# Designing a minibinder against a Methylophilus PEP-CTERM protein

A lysine sits on one of the target's strands, with loops bearing aspartates nearby and hydrophobic side chains farther along. The target is a PEP-CTERM sorting domain-containing protein from an unclassified Methylophilus, and the binder has 71 residues. The structures and binding effects below may be plausible, but all are computed rather than measured.

Target sequence: MGAYDNSIAQGVGSGLDTITLNAGDVFNISVSVDDLWSAGALPRFSTADGLNGNLYATATDDSGEAVGTLIGINYGPVTMDGFTANFGQLVGRIGSTYIALGTSYSGVAAESGVLKLYYWDSNFGDNAGKIAVNVTTVPEPENAAMLFAGLAAISLLAKRKSR

Starting binder: QITFLLFRNARSGRWQLFPMSPEEERAYLRFRRRYRGNALLADREFDRLFPGVSTEAAFHRAMAALDELVR

Computed backbone of the complex, before any changes:
């Protein structure tokens, strides 16, 4: 396997596996907006939303650049396998469906399968940085119902004891 | 909820993704804080310290070693 297995430039099936989802499952993705990665020399920093506009260093981001430095710019979108997303964007795939995830995504799995993650880049470069990707599923309906029933029971007990 | 660390292996150039336990995530964040808002510098230091991370088992060993460093 080549050095670019999870880059879209190496082909559609090379993404990185996270969790298995069933069609209809609700899931959420989050990456802190201060958690940046780089596609190379300045100005190539971006959030997980990718290189989609001017980005200036802040006091709280992790670029290590002086506040106000131009650290990223728009390098245009990347289209591969019929899907378009920002250069350097975090992209997901379930089955045959691509999803532009970015820093925040909430949605429903259209197909069953493993959620795969991609760095959306047509070429291998001097990428740097690590990002922490939070993957959350909504509790299953039975668990949610039991949770709500438990909260309701606790509320009823509290009302009986309060005057 | 599962937090995954997504990064490119500095030696092979392959992207990789490993789940972190809550304890591992805390250790990683403590390690990053030593670099005061320069997480890319922290990430390069991680790669220097643990260049052989290419499997989930090696990742968890590296995270345990990282936890010892940041205590």
């Amino acid at each position: 396997m080549g050095a670019y297995d999870n880059s879209i430039a190496q082909g559609v099936g090379s993404g990185l596996d996270t969790i298995t989802l069933n069609a209809g499952d609700v899931f959420n993705i989050s990456v802190s907006v201060d958690d940046l990665w780089s596609a190379g020399a300045l100005p190539r920093f971006s959030t997980a939303d990718g290189l989609n506009g001017n980005l200036y260093a802040t006091a709280t981001d992790d670029s290590g650049e002086a506040v106000g430095t131009l650290i990223g710019i728009n390098y245009g979108p990347v289209t591969m396998d019929g899907f378009t997303a920002n250069f350097g964007q975090l992209v997901g795939r379930i089955g045959s469906t691509y999803i532009a995830l970015g820093t925040s995504y909430s949605g429903v799995a259209a197909e069953s399968g493993v959620l795969k993650l991609y760095y959306w880049d047509s070429n291998f470069g001097d990428n740097a940085g690590k990002i922490a990707v939070n993957v959350t599923t909504v509790p299953e309906p039975e668990n949610a119902a039991m949770l709500f029933a438990g909260l309701a029971a606790i509320s009823l007990l509290a009302k009986r004891k309060s005057r | 909820q599962i937090t995954f660390l997504l990064f490119r292996n500095a030696r092979s150039g392959r992207w990789q993704l490993f789940p972190m336990s809550p304890e591992e995530e805390r250790a990683y964040l403590r390690f990053r804080r030593r670099y005061r808002g320069n997480a890319l510098l922290a990430d390069r230091e991680f790669d220097r310290l643990f260049p052989g991370v290419s499997t989930e088992a090696a990742f968890h060993r590296a995270m345990a070693a990282l936890d010892e460093l940041v205590r």

Each step mutates the reference, meaning the best design so far. Mutations always refer to the binder.

## Strand 1 and the contacts around the target's Lys130

Q: Step 1 is I2T/F4L. Ile2 hydrogen-bonds backbone to backbone with the target's Val135. Phe4 does so with Val133 and packs against Thr18, Ile19 and Val135. How does predicted binding change?

A: It erodes sharply, and no reliable pose emerges. Both mutations shrink hydrophobic side chains on the pairing strand, but this step cannot separate their effects.

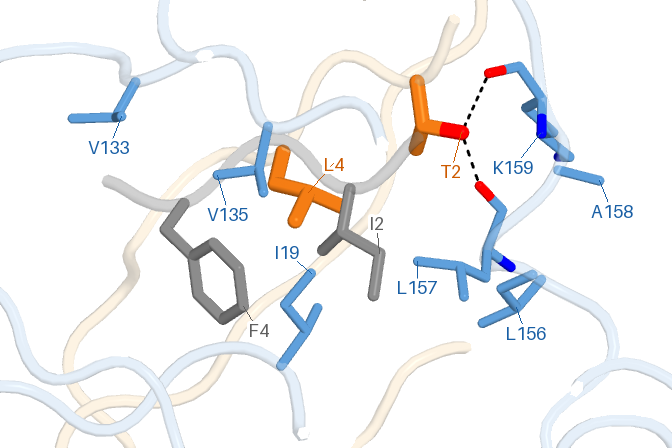
I2T/F4L near the target's Ile19, Val133 and Val135, with old side chains gray, new ones orange and target residues blue. In every panel, a dashed line is a polar contact in that particular model; only those that persist from model to model count as bonds in the text.

Q: Step 2 is F4L alone. Does replacing the ring against the target's Thr18, Ile19 and Val135 push predicted affinity up or down?

A: Far down, with no dependable pose. Leucine is also hydrophobic, so the patch probably needs phenylalanine's particular size and shape.

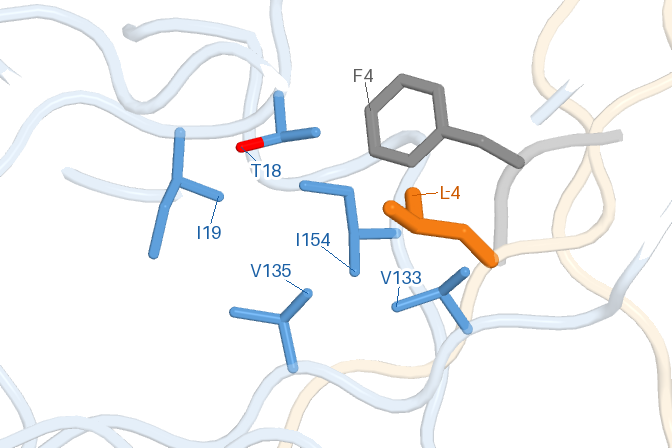
F4L beside the target's Thr18, Ile19, Val133 and Val135.

Q: Step 3 is F7W/D47Q. Phe7 rests against the target's Lys130, and Asp47, in helix 2, forms a salt bridge with it. What happens to predicted affinity?

A: It falls steeply, and the binder cannot be placed with confidence. A larger ring may crowd the lysine, and glutamine lacks the charge for a salt bridge; either could matter.

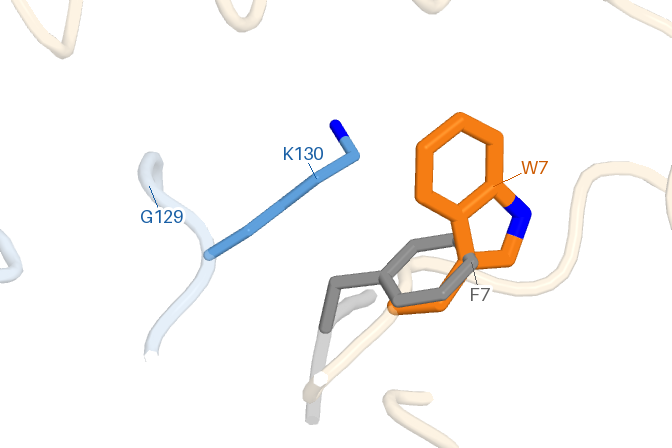
F7W, overlaid on the reference pose, with the target's Gly129 and Lys130.

Q: Step 4 is L6P/L40W. Leu6 contacts the target's Trp37, Ile131 and Val133, and pairs its backbone with Ile131. Leu40, in helix 2, touches the target's Phe45. Is modelled binding impaired?

A: Yes, severely, and the pose is uncertain. Proline has no backbone NH to donate and suits strand pairing poorly, though the bulky Trp40 may contribute too.

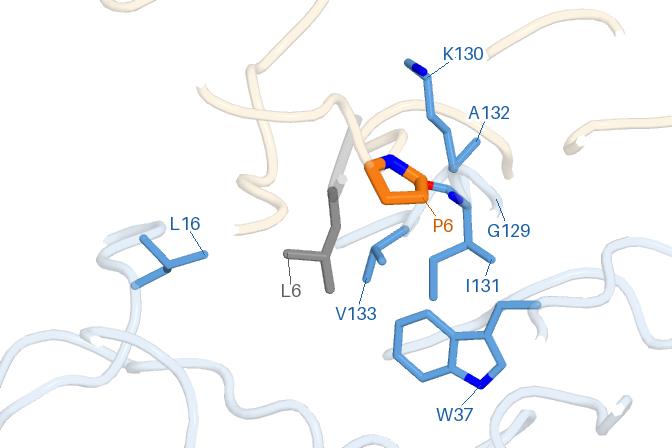
L6P, overlaid on the reference pose, with the target's Trp37, Ile131 and Val133.

Q: Step 5 is D47E, lengthening the acid that bridges to the target's Lys130. Which way does predicted binding move?

A: Steeply downward, leaving no trustworthy pose. Charge alone does not suffice here. Aspartate's shorter reach may matter, but the contacts do not explain so large a loss.

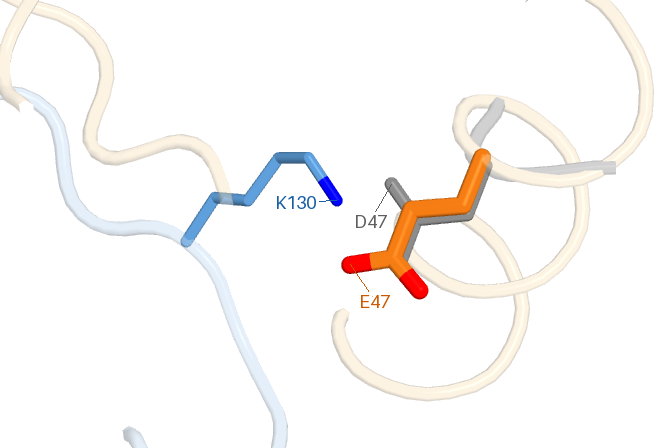
D47E, overlaid on the reference pose, beside the target's Lys130.

Q: Step 6 is L6W/W15S. Leu6 lies against the target's Trp37, Ile131 and Val133; Trp15, on strand 2, covers Asn6, Trp37, Tyr119 and Asn127. How is computed binding affected?

A: It weakens greatly, with no settled pose. Tryptophan may overfill position 6, while serine gives up a broad packing surface. Neither is tested alone.

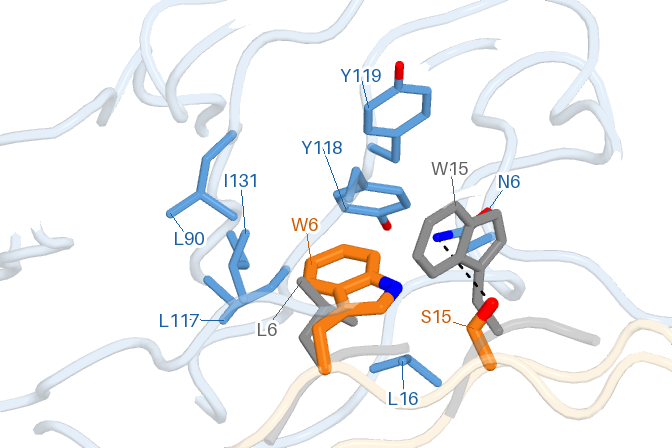
L6W/W15S near the target's Asn6, Leu16, Tyr119 and Ile131.

Q: Step 7 is L5F, on a strand 1 residue that leans on the target's Lys130. Does predicted affinity rise or fall?

A: It falls a long way, and no convincing complex forms. Perhaps the rigid ring does not fit beside the lysine. The starting design remains the reference.

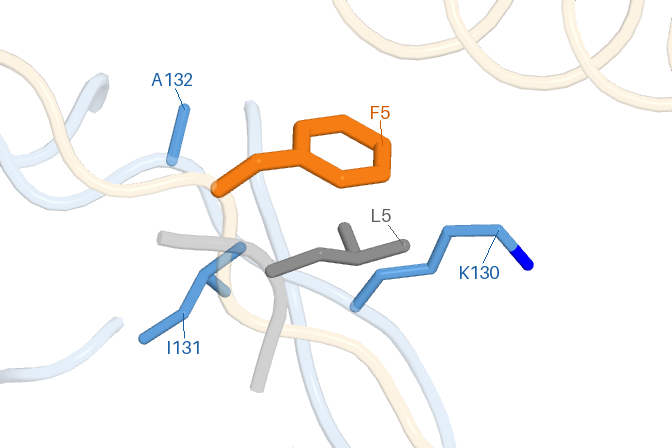
L5F beside the target's Lys130, Ile131 and Ala132.

## The strands and the loop before helix 2

Q: Step 8 is L17A/N38Q. Leu17, on strand 2, packs against the target's Leu16, Thr18 and Leu117, and the loop residue Asn38 against Gly64. What does this do to modelled affinity?

A: It raises it, and this becomes the reference. Ala17 keeps only Leu16, and Gln38 just grazes Asp62 and Gly64. The binder's Leu6 trades the target's Trp37 for Leu117, Trp15 reaches Leu16, and Gln1 meets Asn134. Such repacking may help, but neither mutation can be credited separately.

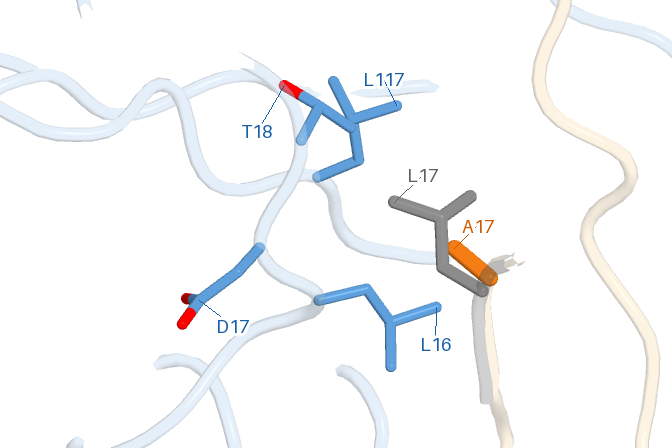
L17A near the target's Leu16, Thr18 and Leu117.

Q: Step 9 is F4N/L6F. Phe4 still covers the target's Thr18, Ile19 and Val135, while Leu6 now meets Leu16, Leu117 and Val133. Does predicted binding suffer?

A: Yes, heavily, and no pose is reliable. Small, polar asparagine probably suits the hydrophobic patch poorly, and Phe6 may add crowding.

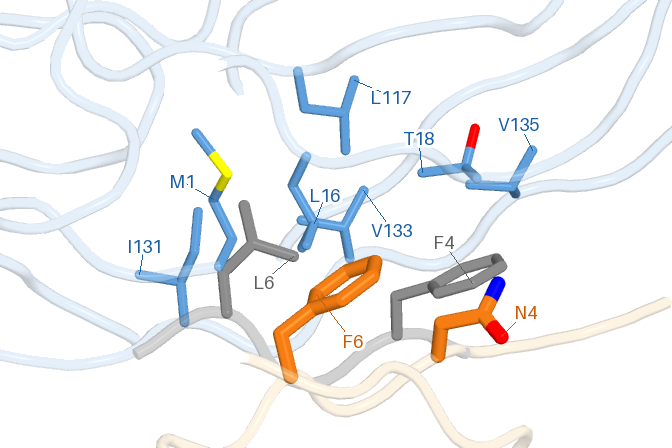
F4N/L6F among the target's Leu16, Thr18, Leu117, Val133 and Val135.

## The charged patch and strand 2

Q: Step 10 is A42E, at a helix 2 position with no lasting target contact. In which direction does computed binding go?

A: Upward, and the mutation is kept. Glu42 packs against the target's Lys130 and forms a salt bridge with it, as the binder's Asp43 now does too. This attraction seems to outweigh the like charge of the target's nearby Asp62 and the lost contacts of the binder's Leu5, Gly37 and Ala39.

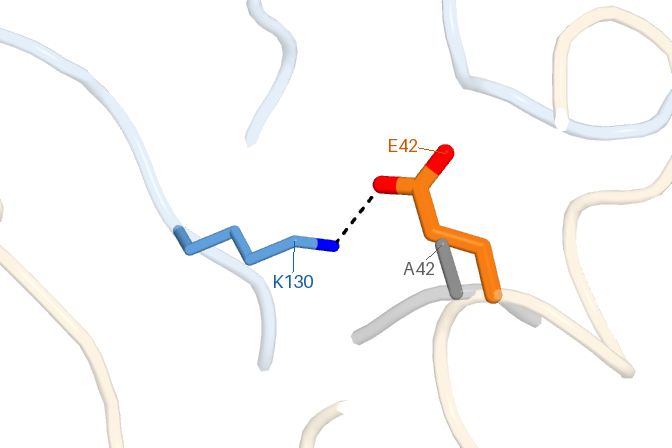
A42E beside the target's Lys130.

Q: Step 11 is R32I/E42L. Arg32, in helix 1, forms salt bridges with the target's Asp35 and Asp62, and Glu42 with Lys130. How does predicted binding respond?

A: It erodes badly. Ile32 and Leu42 scarcely reach Asp62 and Lys130, although the binder's Arg36 picks up the target's Ala59 and Thr60. Losing the charge pairs is the likely cause, with each position's share unknown.

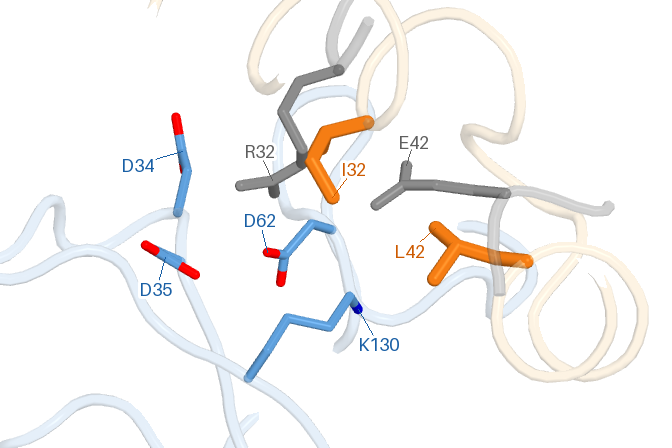
R32I/E42L near the target's Asp34, Asp35, Asp62 and Lys130.

Q: Step 12 is R8K/W15N. Arg8 pairs its backbone with the target's Gly129, and Trp15 lies over Trp37, Asn127, Ala128 and Gly129. Is modelled affinity pushed up or down?

A: Far down, without a credible pose. Lysine could keep the backbone bond, so suspicion falls on losing the large ring, though this pair cannot prove it.

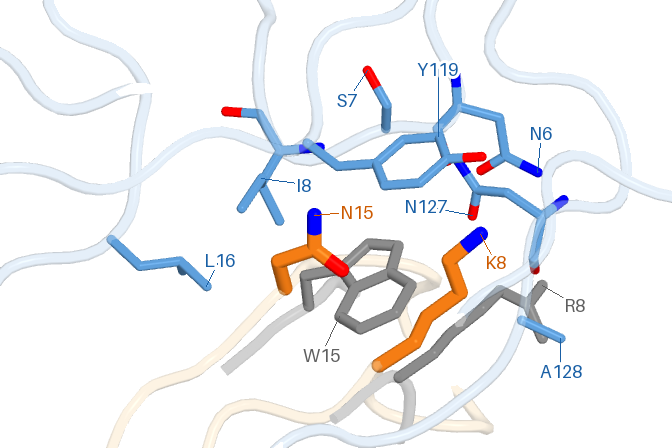
R8K/W15N, overlaid on the reference pose, near the target's Tyr119, Asn127 and Ala128.

Q: Step 13 is A17L/L40A. Ala17 touches the target's Leu16, and Leu40 by now has no persistent target contact. What becomes of predicted affinity?

A: It rises, and both mutations carry forward. Leu17 regains Thr18 and Leu117, while Ala40 makes no stable contact. The binder's Leu6 swaps Leu16 and Leu117 for the target's Trp37, and Arg32 gains a hydrogen bond to the Asp34 backbone. Fuller packing may help, but step 8 improved while removing Leu17, so the accompanying mutations may matter.

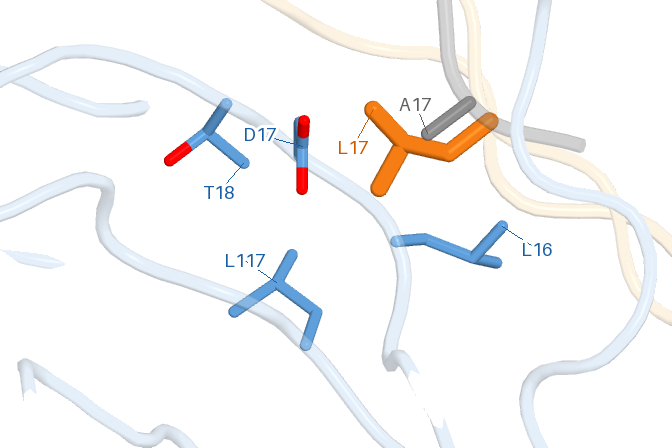
A17L near the target's Leu16, Thr18 and Leu117.

## The acidic loops and the strand edge

Q: Step 14 is R32Y. Arg32 bridges to the target's Asp35 and Asp62 and hydrogen-bonds to the Asp34 backbone. Does the change harm predicted binding?

A: Yes, greatly, and the pose becomes unreliable. Tyrosine, like isoleucine earlier, is uncharged, which suggests that these acidic loops need a positive partner.

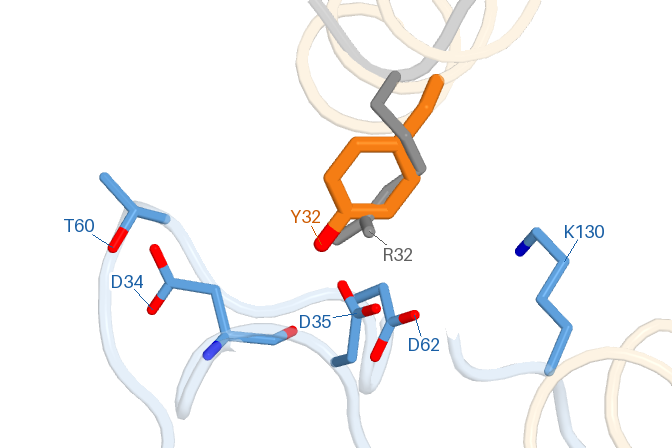
R32Y, overlaid on the reference pose, near the target's Asp34, Asp35 and Asp62.

Q: Step 15 is A39P/S54R. Ala39, at the start of helix 2, again touches the target's Asp62; the loop residue Ser54 has no regular target contact. Where does computed binding move?

A: Sharply downward, with no secure placement. Proline may distort the backbone beside Asp62, but an indirect effect of Arg54 cannot be excluded.

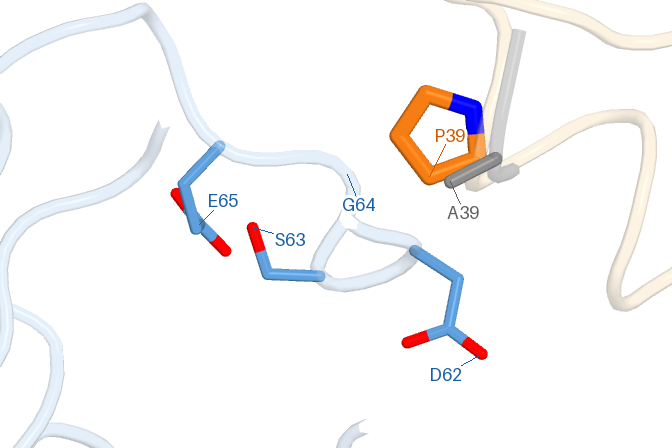
A39P, overlaid on the reference pose, near the target's Asp62, Ser63 and Gly64.

Q: Step 16 is F4W/R14E. Phe4 sits on the target's Thr18, Ile19 and Val135, and Arg14, on strand 2, only brushes Tyr4. How does predicted binding change?

A: It erodes markedly, and no firm pose is found. Tryptophan may be too large for a patch that seems to demand a close fit, though the charge reversal at position 14 could also contribute.

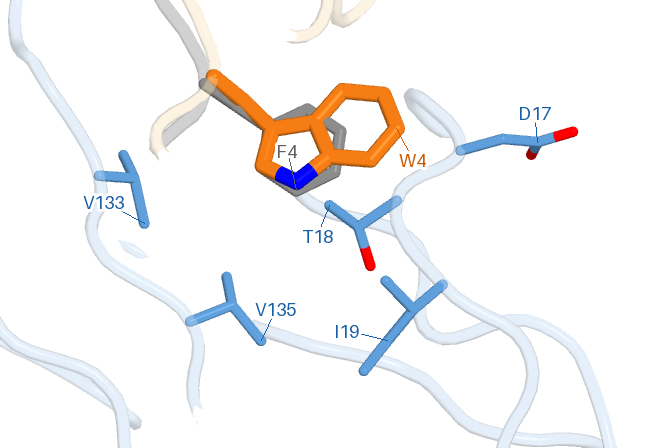
F4W near the target's Thr18, Ile19, Val133 and Val135.

## What this target wants from a binder

The best design comes from step 13 and differs from the start by N38Q/L40A/A42E. Its predicted binding is far better than the start's, and its interface is modelled with confidence.

Final binder: QITFLLFRNARSGRWQLFPMSPEEERAYLRFRRRYRGQAALEDREFDRLFPGVSTEAAFHRAMAALDELVR

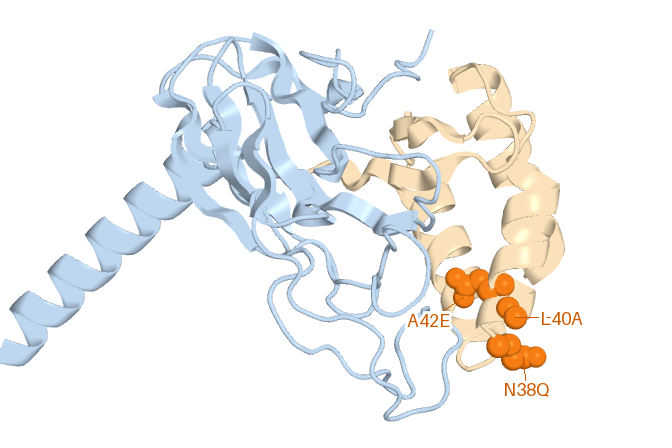
The final complex, with the target pale blue, the binder pale orange and side chains that differ from the start as orange spheres.

The predictions favor a binder strand whose positions 2, 4, 6 and 8 pair with the target's backbone from Val135 to Gly129. Phenylalanine suits position 4, where even leucine is costly. Leu6 and the broad ring of Trp15 supply further packing, although both are changed only alongside other mutations. Position 17 accepts alanine or leucine.

They also favor complementary charges: Arg32 facing the target's Asp35 and Asp62, and Glu42 and Asp43 facing Lys130, against which the binder's Phe7, Tyr28 and Phe46 pack. Leu5 and Asp47 are worth keeping despite lacking final contacts, since L5F and D47E each sharply lower predicted binding.

The changes to avoid, by these predictions, are removing the positive charge at position 32 and resizing the side chains of the pairing strand. On weaker evidence, so are shrinking Trp15 and placing proline at position 6 or 39.